Student: A phenylalanine sits on a helix amid charged side chains in this target, an ArsR family transcriptional regulator from Candidatus Lokiarchaeota. How does our minibinder meet it?

Target: MHRTNMKLENLRLDLLKALSDETRLKLLEFLRHGNEICVCDIEKVFDKTQSTLSRHLKTLTQAGILESRRDGNKKLFKVKDTQIFKLLAVVDNLIKRNERFKKIVELQQKI

Starting binder: EEELERLARKNKGFRGIYALLRRARRAGGEEGEAARYQYRVAIKMQAEKLREKRARGEITPEEEEALKVLLRAAREARQ

Backbone model:
């Protein structure tokens, strides 16, 4: 990565790395509809410590997927750009189009 | 709803889900829609967690009953 210019290739890698985690994908899905929420409320739903969740939220924010703002003592998070969900939909479609996995995907969608 | 409330009273881990249900019922507009969505996602995550525990043979009778409650709640939330 250049000190004065960031390469798109490195930014792409950082974005993909931020998405490559089960907890971070679940956090993103949880935040999909754009309401701001603090880590304390997220902790009530996720079976992870507040410190672990804060680290994940920071990773997503640094990758440009989430944005945050401070409200008093609380830090509130929301999805910055909903295009991230179009990306995930393309990923899902690639998996669904692969005959190798098609039956497995259909069984899981029945839940 | 009554079943989920009882779970939340007995198990701290379900209090977040119950709080989302209450918010979804009180709020209208975009805030209400977001709360309903978050409630559905939270139920799905907890049900998945308990199903994995059951597959490992680690589920308790209390957790088995909680799973039944979560699956009923998930069906109701799709309406």
């Amino acid at each position: 990565m250049h000190r004065t210019n960031m390469k798109l290739e490195n930014l792409r890698l950082d974005l993909l790395k931020a998405l490559s985690d089960e907890t971070r994908l679940k956090l993103l899905e949880f935040l999909r509809h754009g309401n701001e929420i603090c880590v304390c409320d997220i902790e009530k739903v996720f079976d992870k410590t507040q410190s672990t969740l804060s680290r994940h939220l920071k990773t997503l924010t640094q990758a440009g997927i989430l944005e945050s703002r401070r409200d008093g003592n609380k830090k509130l998070f929301k999805v910055k750009d909903t295009q991230i969900f179009k990306l995930l939909a393309v990923v899902d479609n690639l998996i669904k189009r692969n005959e190798r996995f098609k039956k497995i995907v259909e069984l899981q969608q029945k839940i | 709803e009554e079943e989920l409330e009882r779970l939340a009273r007995k198990n701290k881990g379900f209090r977040g889900i119950y709080a989302l249900l209450r918010r979804a019922r009180r709020a209208g507009g975009e805030e209400g829609e977001a709360a309903r969505y978050q409630y559905r996602v939270a139920i799905k995550m907890q049900a998945e967690k308990l199903r994995e525990k059951r597959a490992r043979g680690e589920i308790t009778p209390e957790e088995e009953e909680a799973l039944k409650v979560l699956l009923r709640a998930a069906r109701e939330a799709r309406q």

Tutor: That is target F30, contacted by binder L20, Q38 and V41. Nearby, binder Y37 hydrogen-bonds to target E29, and binder M45 rests against target K26 and F46. Every structure and outcome here is computed, with no experiment behind it. Each trial alters the best binder so far, the incumbent.

Student: What does R78H do, in the binder's fourth helix?

Tutor: Predicted binding is about the same, so the incumbent stays. Arginine only grazes target I111, and histidine makes no lasting contact.

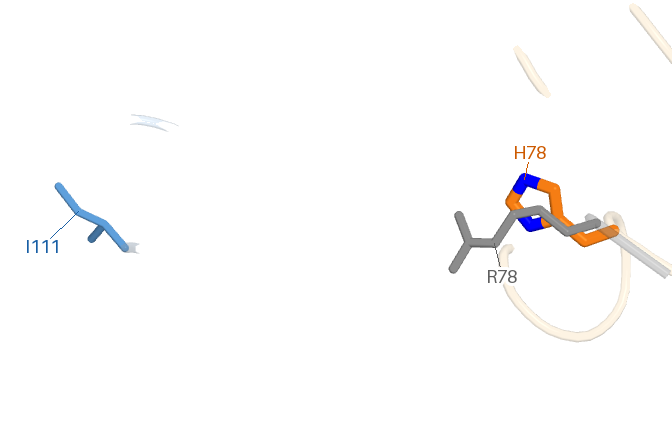
R78H near target I111, with the old side chain gray, the new orange and target residues blue. Dashes in these pictures mark polar contacts in a single prediction; the discussion ignores those that don't recur across predictions.

Student: And G13P in helix 2 with V41F in helix 3?

Tutor: The pair ranks better and becomes the incumbent. Glycine brushed target K44, whereas proline packs against target D47. Phenylalanine keeps valine's contacts with target E29 and F30 and adds K26. Binder K12 also gains a salt bridge to target E43. Neither substitution can be credited alone.

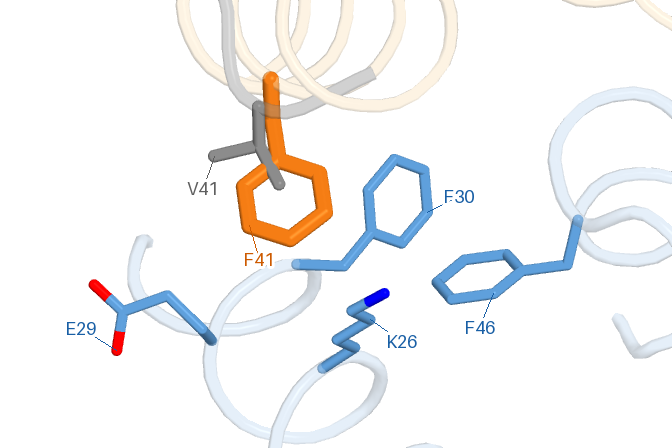
V41F with target K26, E29, F30 and F46.

Student: What about E2S and P13I?

Tutor: Computed binding goes up, and both are kept. Position 2, in a loop, stays clear of the target. Isoleucine retains the contact with target D47 and adds V45, so hydrophobic packing is a plausible, though not isolated, cause.

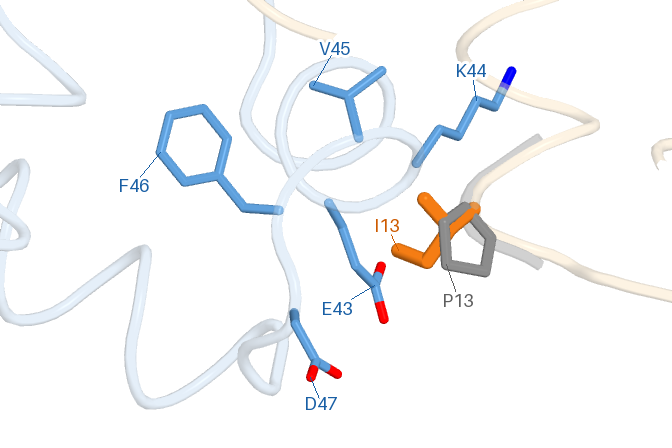
P13I beside target E43 through D47.

Student: Q38S with F41Q?

Tutor: That is a large predicted loss, with no reliable bound arrangement. Binder Q38 hydrogen-bonded to target F30's backbone, and both original residues packed against F30. A shorter side chain and a more polar one may leave that ring poorly covered.

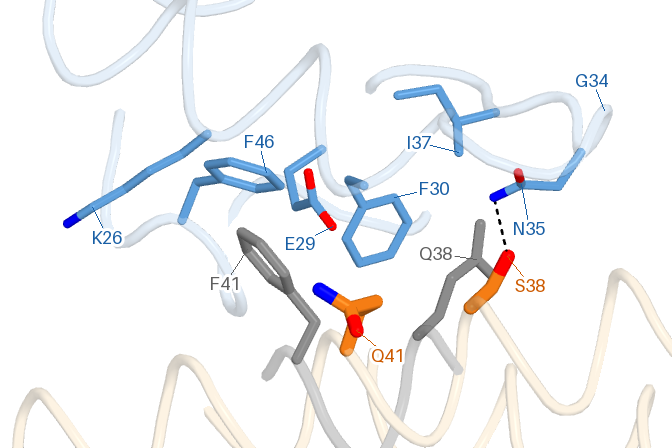
Q38S and F41Q around target K26, E29 and F30.

Student: How do K12R, E33K and Y37H fare?

Tutor: This design is predicted to bind better and takes over. Arginine trades lysine's salt bridge with target E43 for a hydrogen bond to its backbone. Binder K33 reaches target H33, which glutamate did not. Histidine gives up tyrosine's contact with target F30, but stays against E29, R32 and H33 and hydrogen-bonds to both E29's backbone and side chain. The credit cannot be divided.

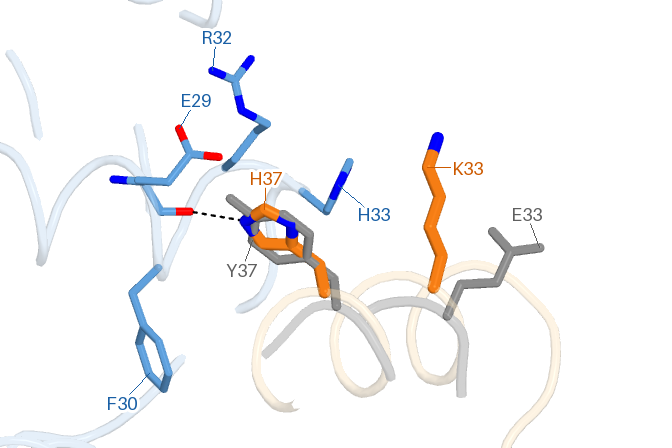
Y37H and E33K with target E29, F30, R32 and H33.

Student: Suppose we combine I13V, A34Q and F41I.

Tutor: Computed binding goes down, so they are dropped. Valine still touches target V45, glutamine adds a hydrogen bond to target N35's backbone, and isoleucine loses target K26. Binder H37, Q38 and Q46 each give up hydrogen bonding, which may outweigh the addition.

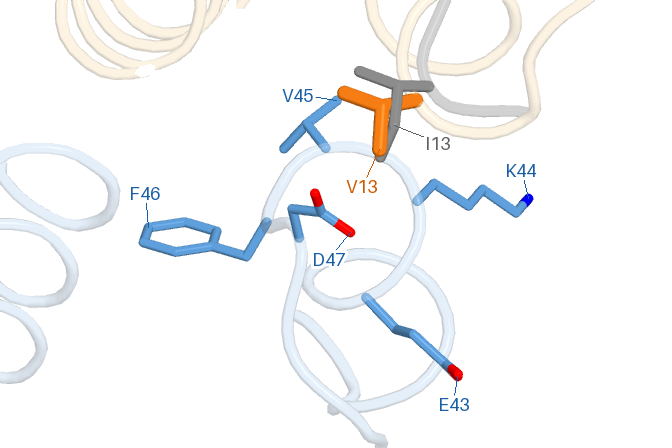
I13V beside target E43 through D47.

Student: H37R alone?

Tutor: It ranks far worse. Arginine keeps only the packing on target H33, losing R32 and the hydrogen bonds to E29. Although its charge complements E29, a long, flexible chain apparently cannot replace a ring here, perhaps partly because target R32 is also positive.

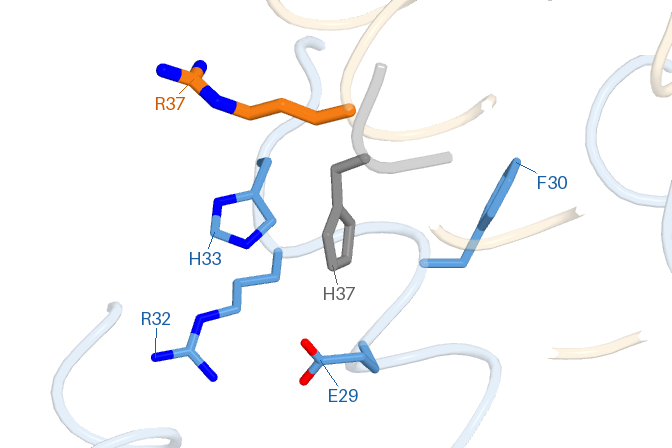
H37R with target E29, F30, R32 and H33.

Student: What happens with I13D, A34H and H37E?

Tutor: They are predicted to bind far more weakly, and the binder's placement becomes uncertain. Position 13 packed on target V45, 34 on N35, and 37 bonded to E29. The new acids would lie near target D47 and E29, so repulsion is a reasonable guess.

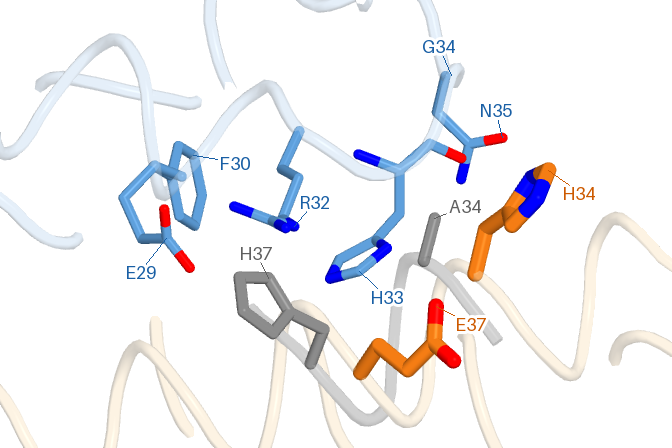
H37E and A34H along target E29, F30 and R32 through N35.

Student: And F41V, restoring the starting residue?

Tutor: A predicted gain makes this the incumbent. Valine holds target E29 and F30 but releases K26, which now forms a salt bridge with binder E48, although binder Q38 and Q46 lose hydrogen bonds to the target backbone. The smaller side chain may leave K26 room to pair. Phenylalanine arrived in a successful pair, yet valine ranks higher in this background.

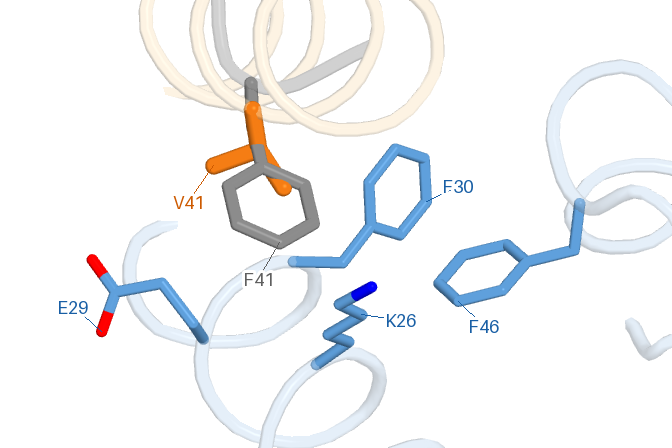
F41V with target K26, E29, F30 and F46.

Student: What does Q38V do?

Tutor: Computed binding falls sharply. Both residues pack on target F30, so that contact does not explain it. Binder R12 loses its bond to target E43, and binder E48 its bridge to target K26, while new contacts appear, including binder R23 with target D41. The binder may have shifted.

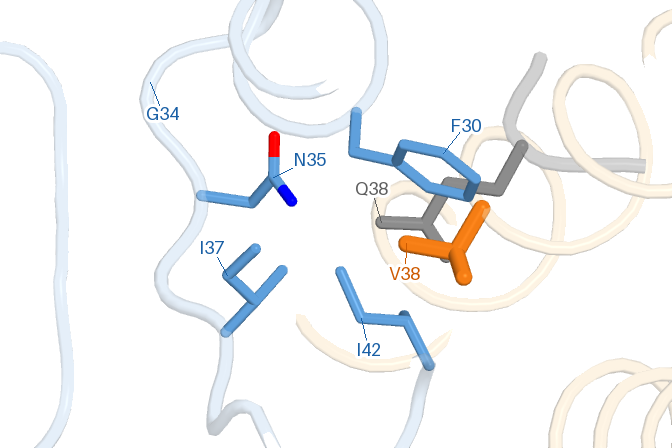
Q38V with target F30, G34, N35, I37 and I42.

Student: I13S together with K33E?

Tutor: The result ranks much worse. Serine hydrogen-bonds to target D47 but gives up isoleucine's packing across V45, F46 and D47, and binder R12 lets go of target E43. Position 33 goes from no lasting contact to skimming target H33, so lost packing at 13 seems the likelier cause.

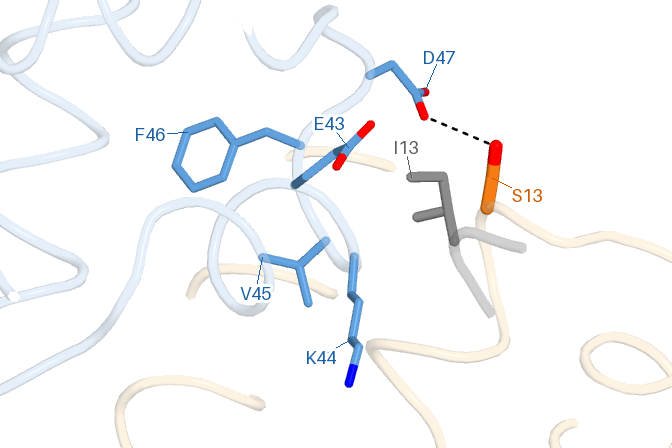
I13S beside target E43 through D47.

Student: How about G16S and M45L?

Tutor: They bring a large predicted loss. Leucine keeps methionine's contacts with target K26 and F46. Serine presses on target K44, which glycine only brushed, while binder R12 loses target E43 and binder I13 loses target V45. A side chain at 16 may push helix 2 away, though leucine could also contribute.

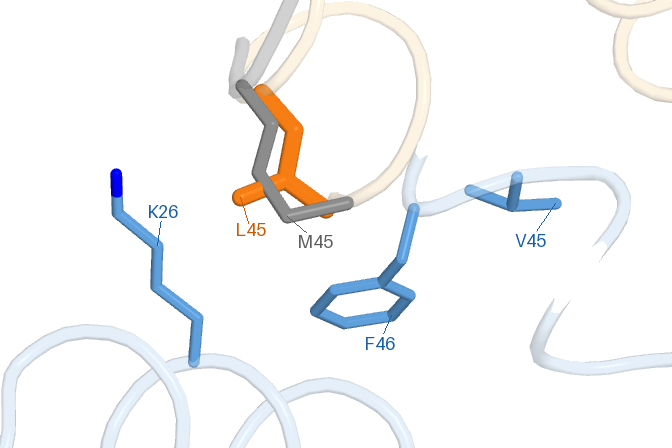
M45L with target K26, V45 and F46.

Student: R12E, K33E and Q38W?

Tutor: That design is predicted to bind much worse. Glutamate at 12 bridges to target K44, replacing arginine's bonds to target E43's backbone and D47. Position 33 stays out of contact. Tryptophan keeps target F30, bonds to its backbone and adds N35 and I37. The charge reversals may cost more than this gains, or the bulky ring may fit poorly.

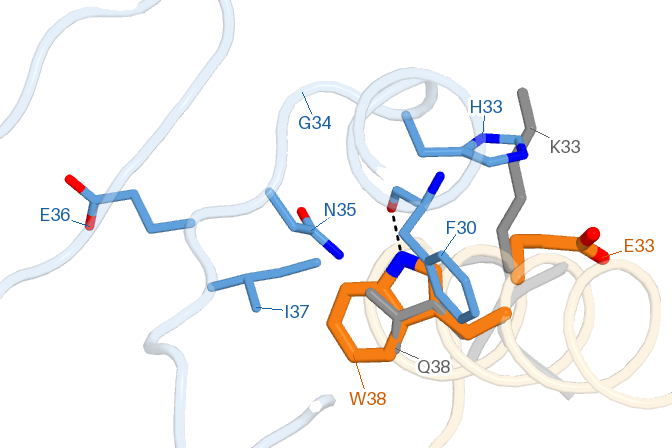
Q38W and K33E with target F30 and H33 through I37.

Student: What if R12E comes with G16D and E48D?

Tutor: Computed binding drops steeply. Position 12 loses target E43 and D47, and the shorter aspartate at 48 no longer bridges to target K26. Aspartate at 16 meets target K44 while binder I13 loses target V45, echoing the serine trial. Any of these could contribute.

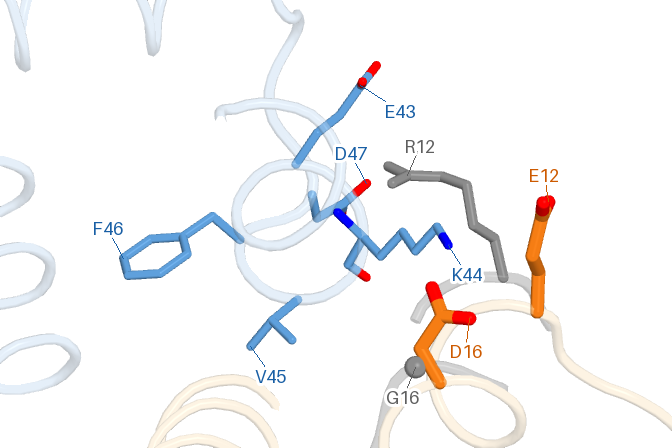
R12E and G16D beside target E43 through D47.

Student: R51L, further along helix 3?

Tutor: The ranking is essentially unchanged, and the incumbent stays. Arginine has no lasting contact, and leucine just grazes target I111. Binder E48's bridge to target K26 also disappears, suggesting it is not indispensable.

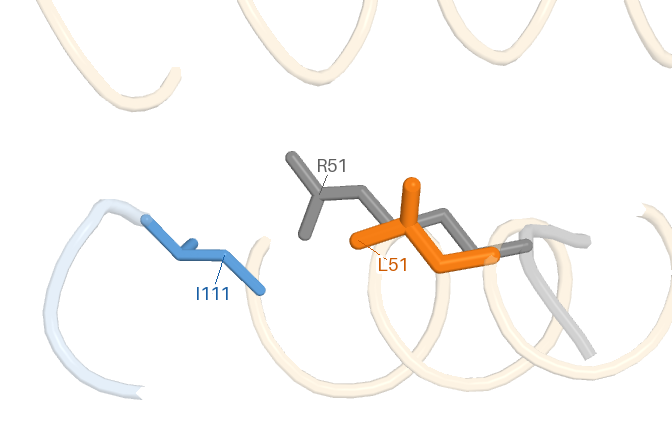
R51L near target I111.

Student: And M45R with E48K?

Tutor: The predicted loss is large, and no trustworthy complex emerges. Methionine packed on target K26 and F46, and glutamate paired with K26. Both replacements would bring positive charge toward that lysine, probably repelling it.

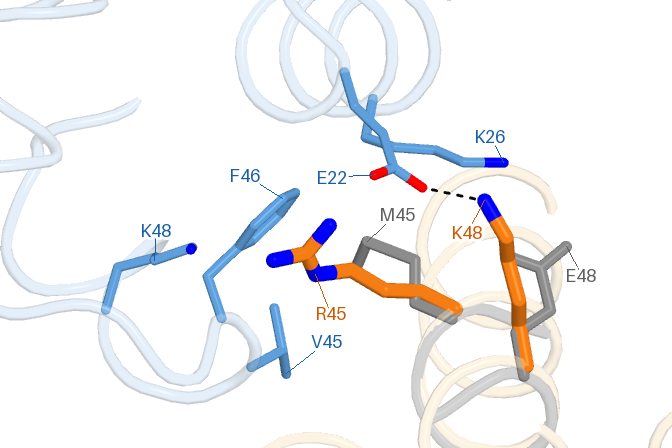
M45R and E48K with target E22, K26, V45, F46 and K48.

Student: What about A34G?

Tutor: It is predicted to bind more weakly. Either residue only skims target H33 and G34, so contacts offer no explanation. Glycine's flexibility may destabilize binder helix 3.

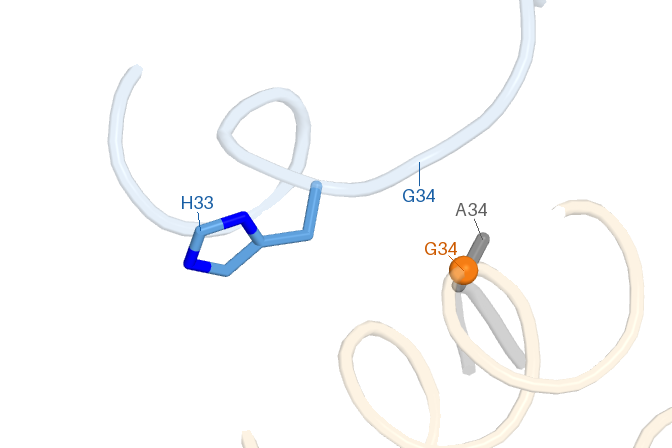
A34G near target H33 and G34.

Student: Which design comes out on top?

Tutor: The incumbent from the F41V trial, carrying E2S, K12R, G13I, E33K and Y37H. It ranks far better than the start, with a confidently predicted interface.

Final binder: ESELERLARKNRIFRGIYALLRRARRAGGEEGKAARHQYRVAIKMQAEKLREKRARGEITPEEEEALKVLLRAAREARQ

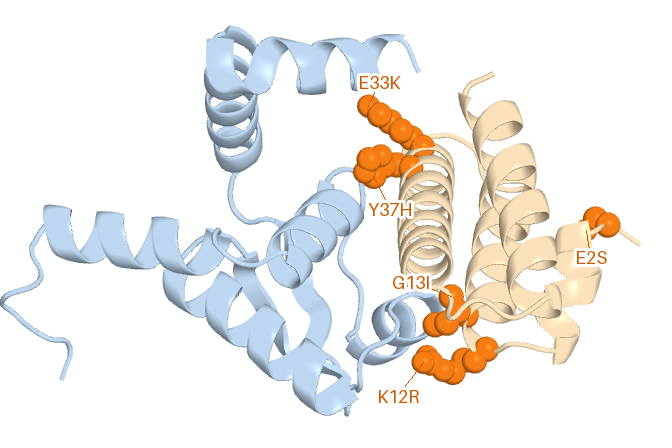
The final complex, with the target pale blue, the binder pale orange and side chains differing from the start as orange spheres.

Student: So what does this target want from a binder?

Tutor: The predictions favor covering target F30 with binder L20, Q38 and a compact hydrophobic V41, and placing a hydrogen-bonding ring, H37, against target E29. Binder I13, A42 and M45 supply nonpolar packing across target V45 and F46. Around these, charges are complementary: binder R12 and K49 pair with target D47, and binder E48 with target K26.

Single substitutions argue against arginine at 37, valine at 38, phenylalanine at 41 and glycine at 34. Combined trials suggest, less firmly, avoiding an acid at 12, polar residues at 13, anything larger than glycine at 16, and positive charge at 45 and 48.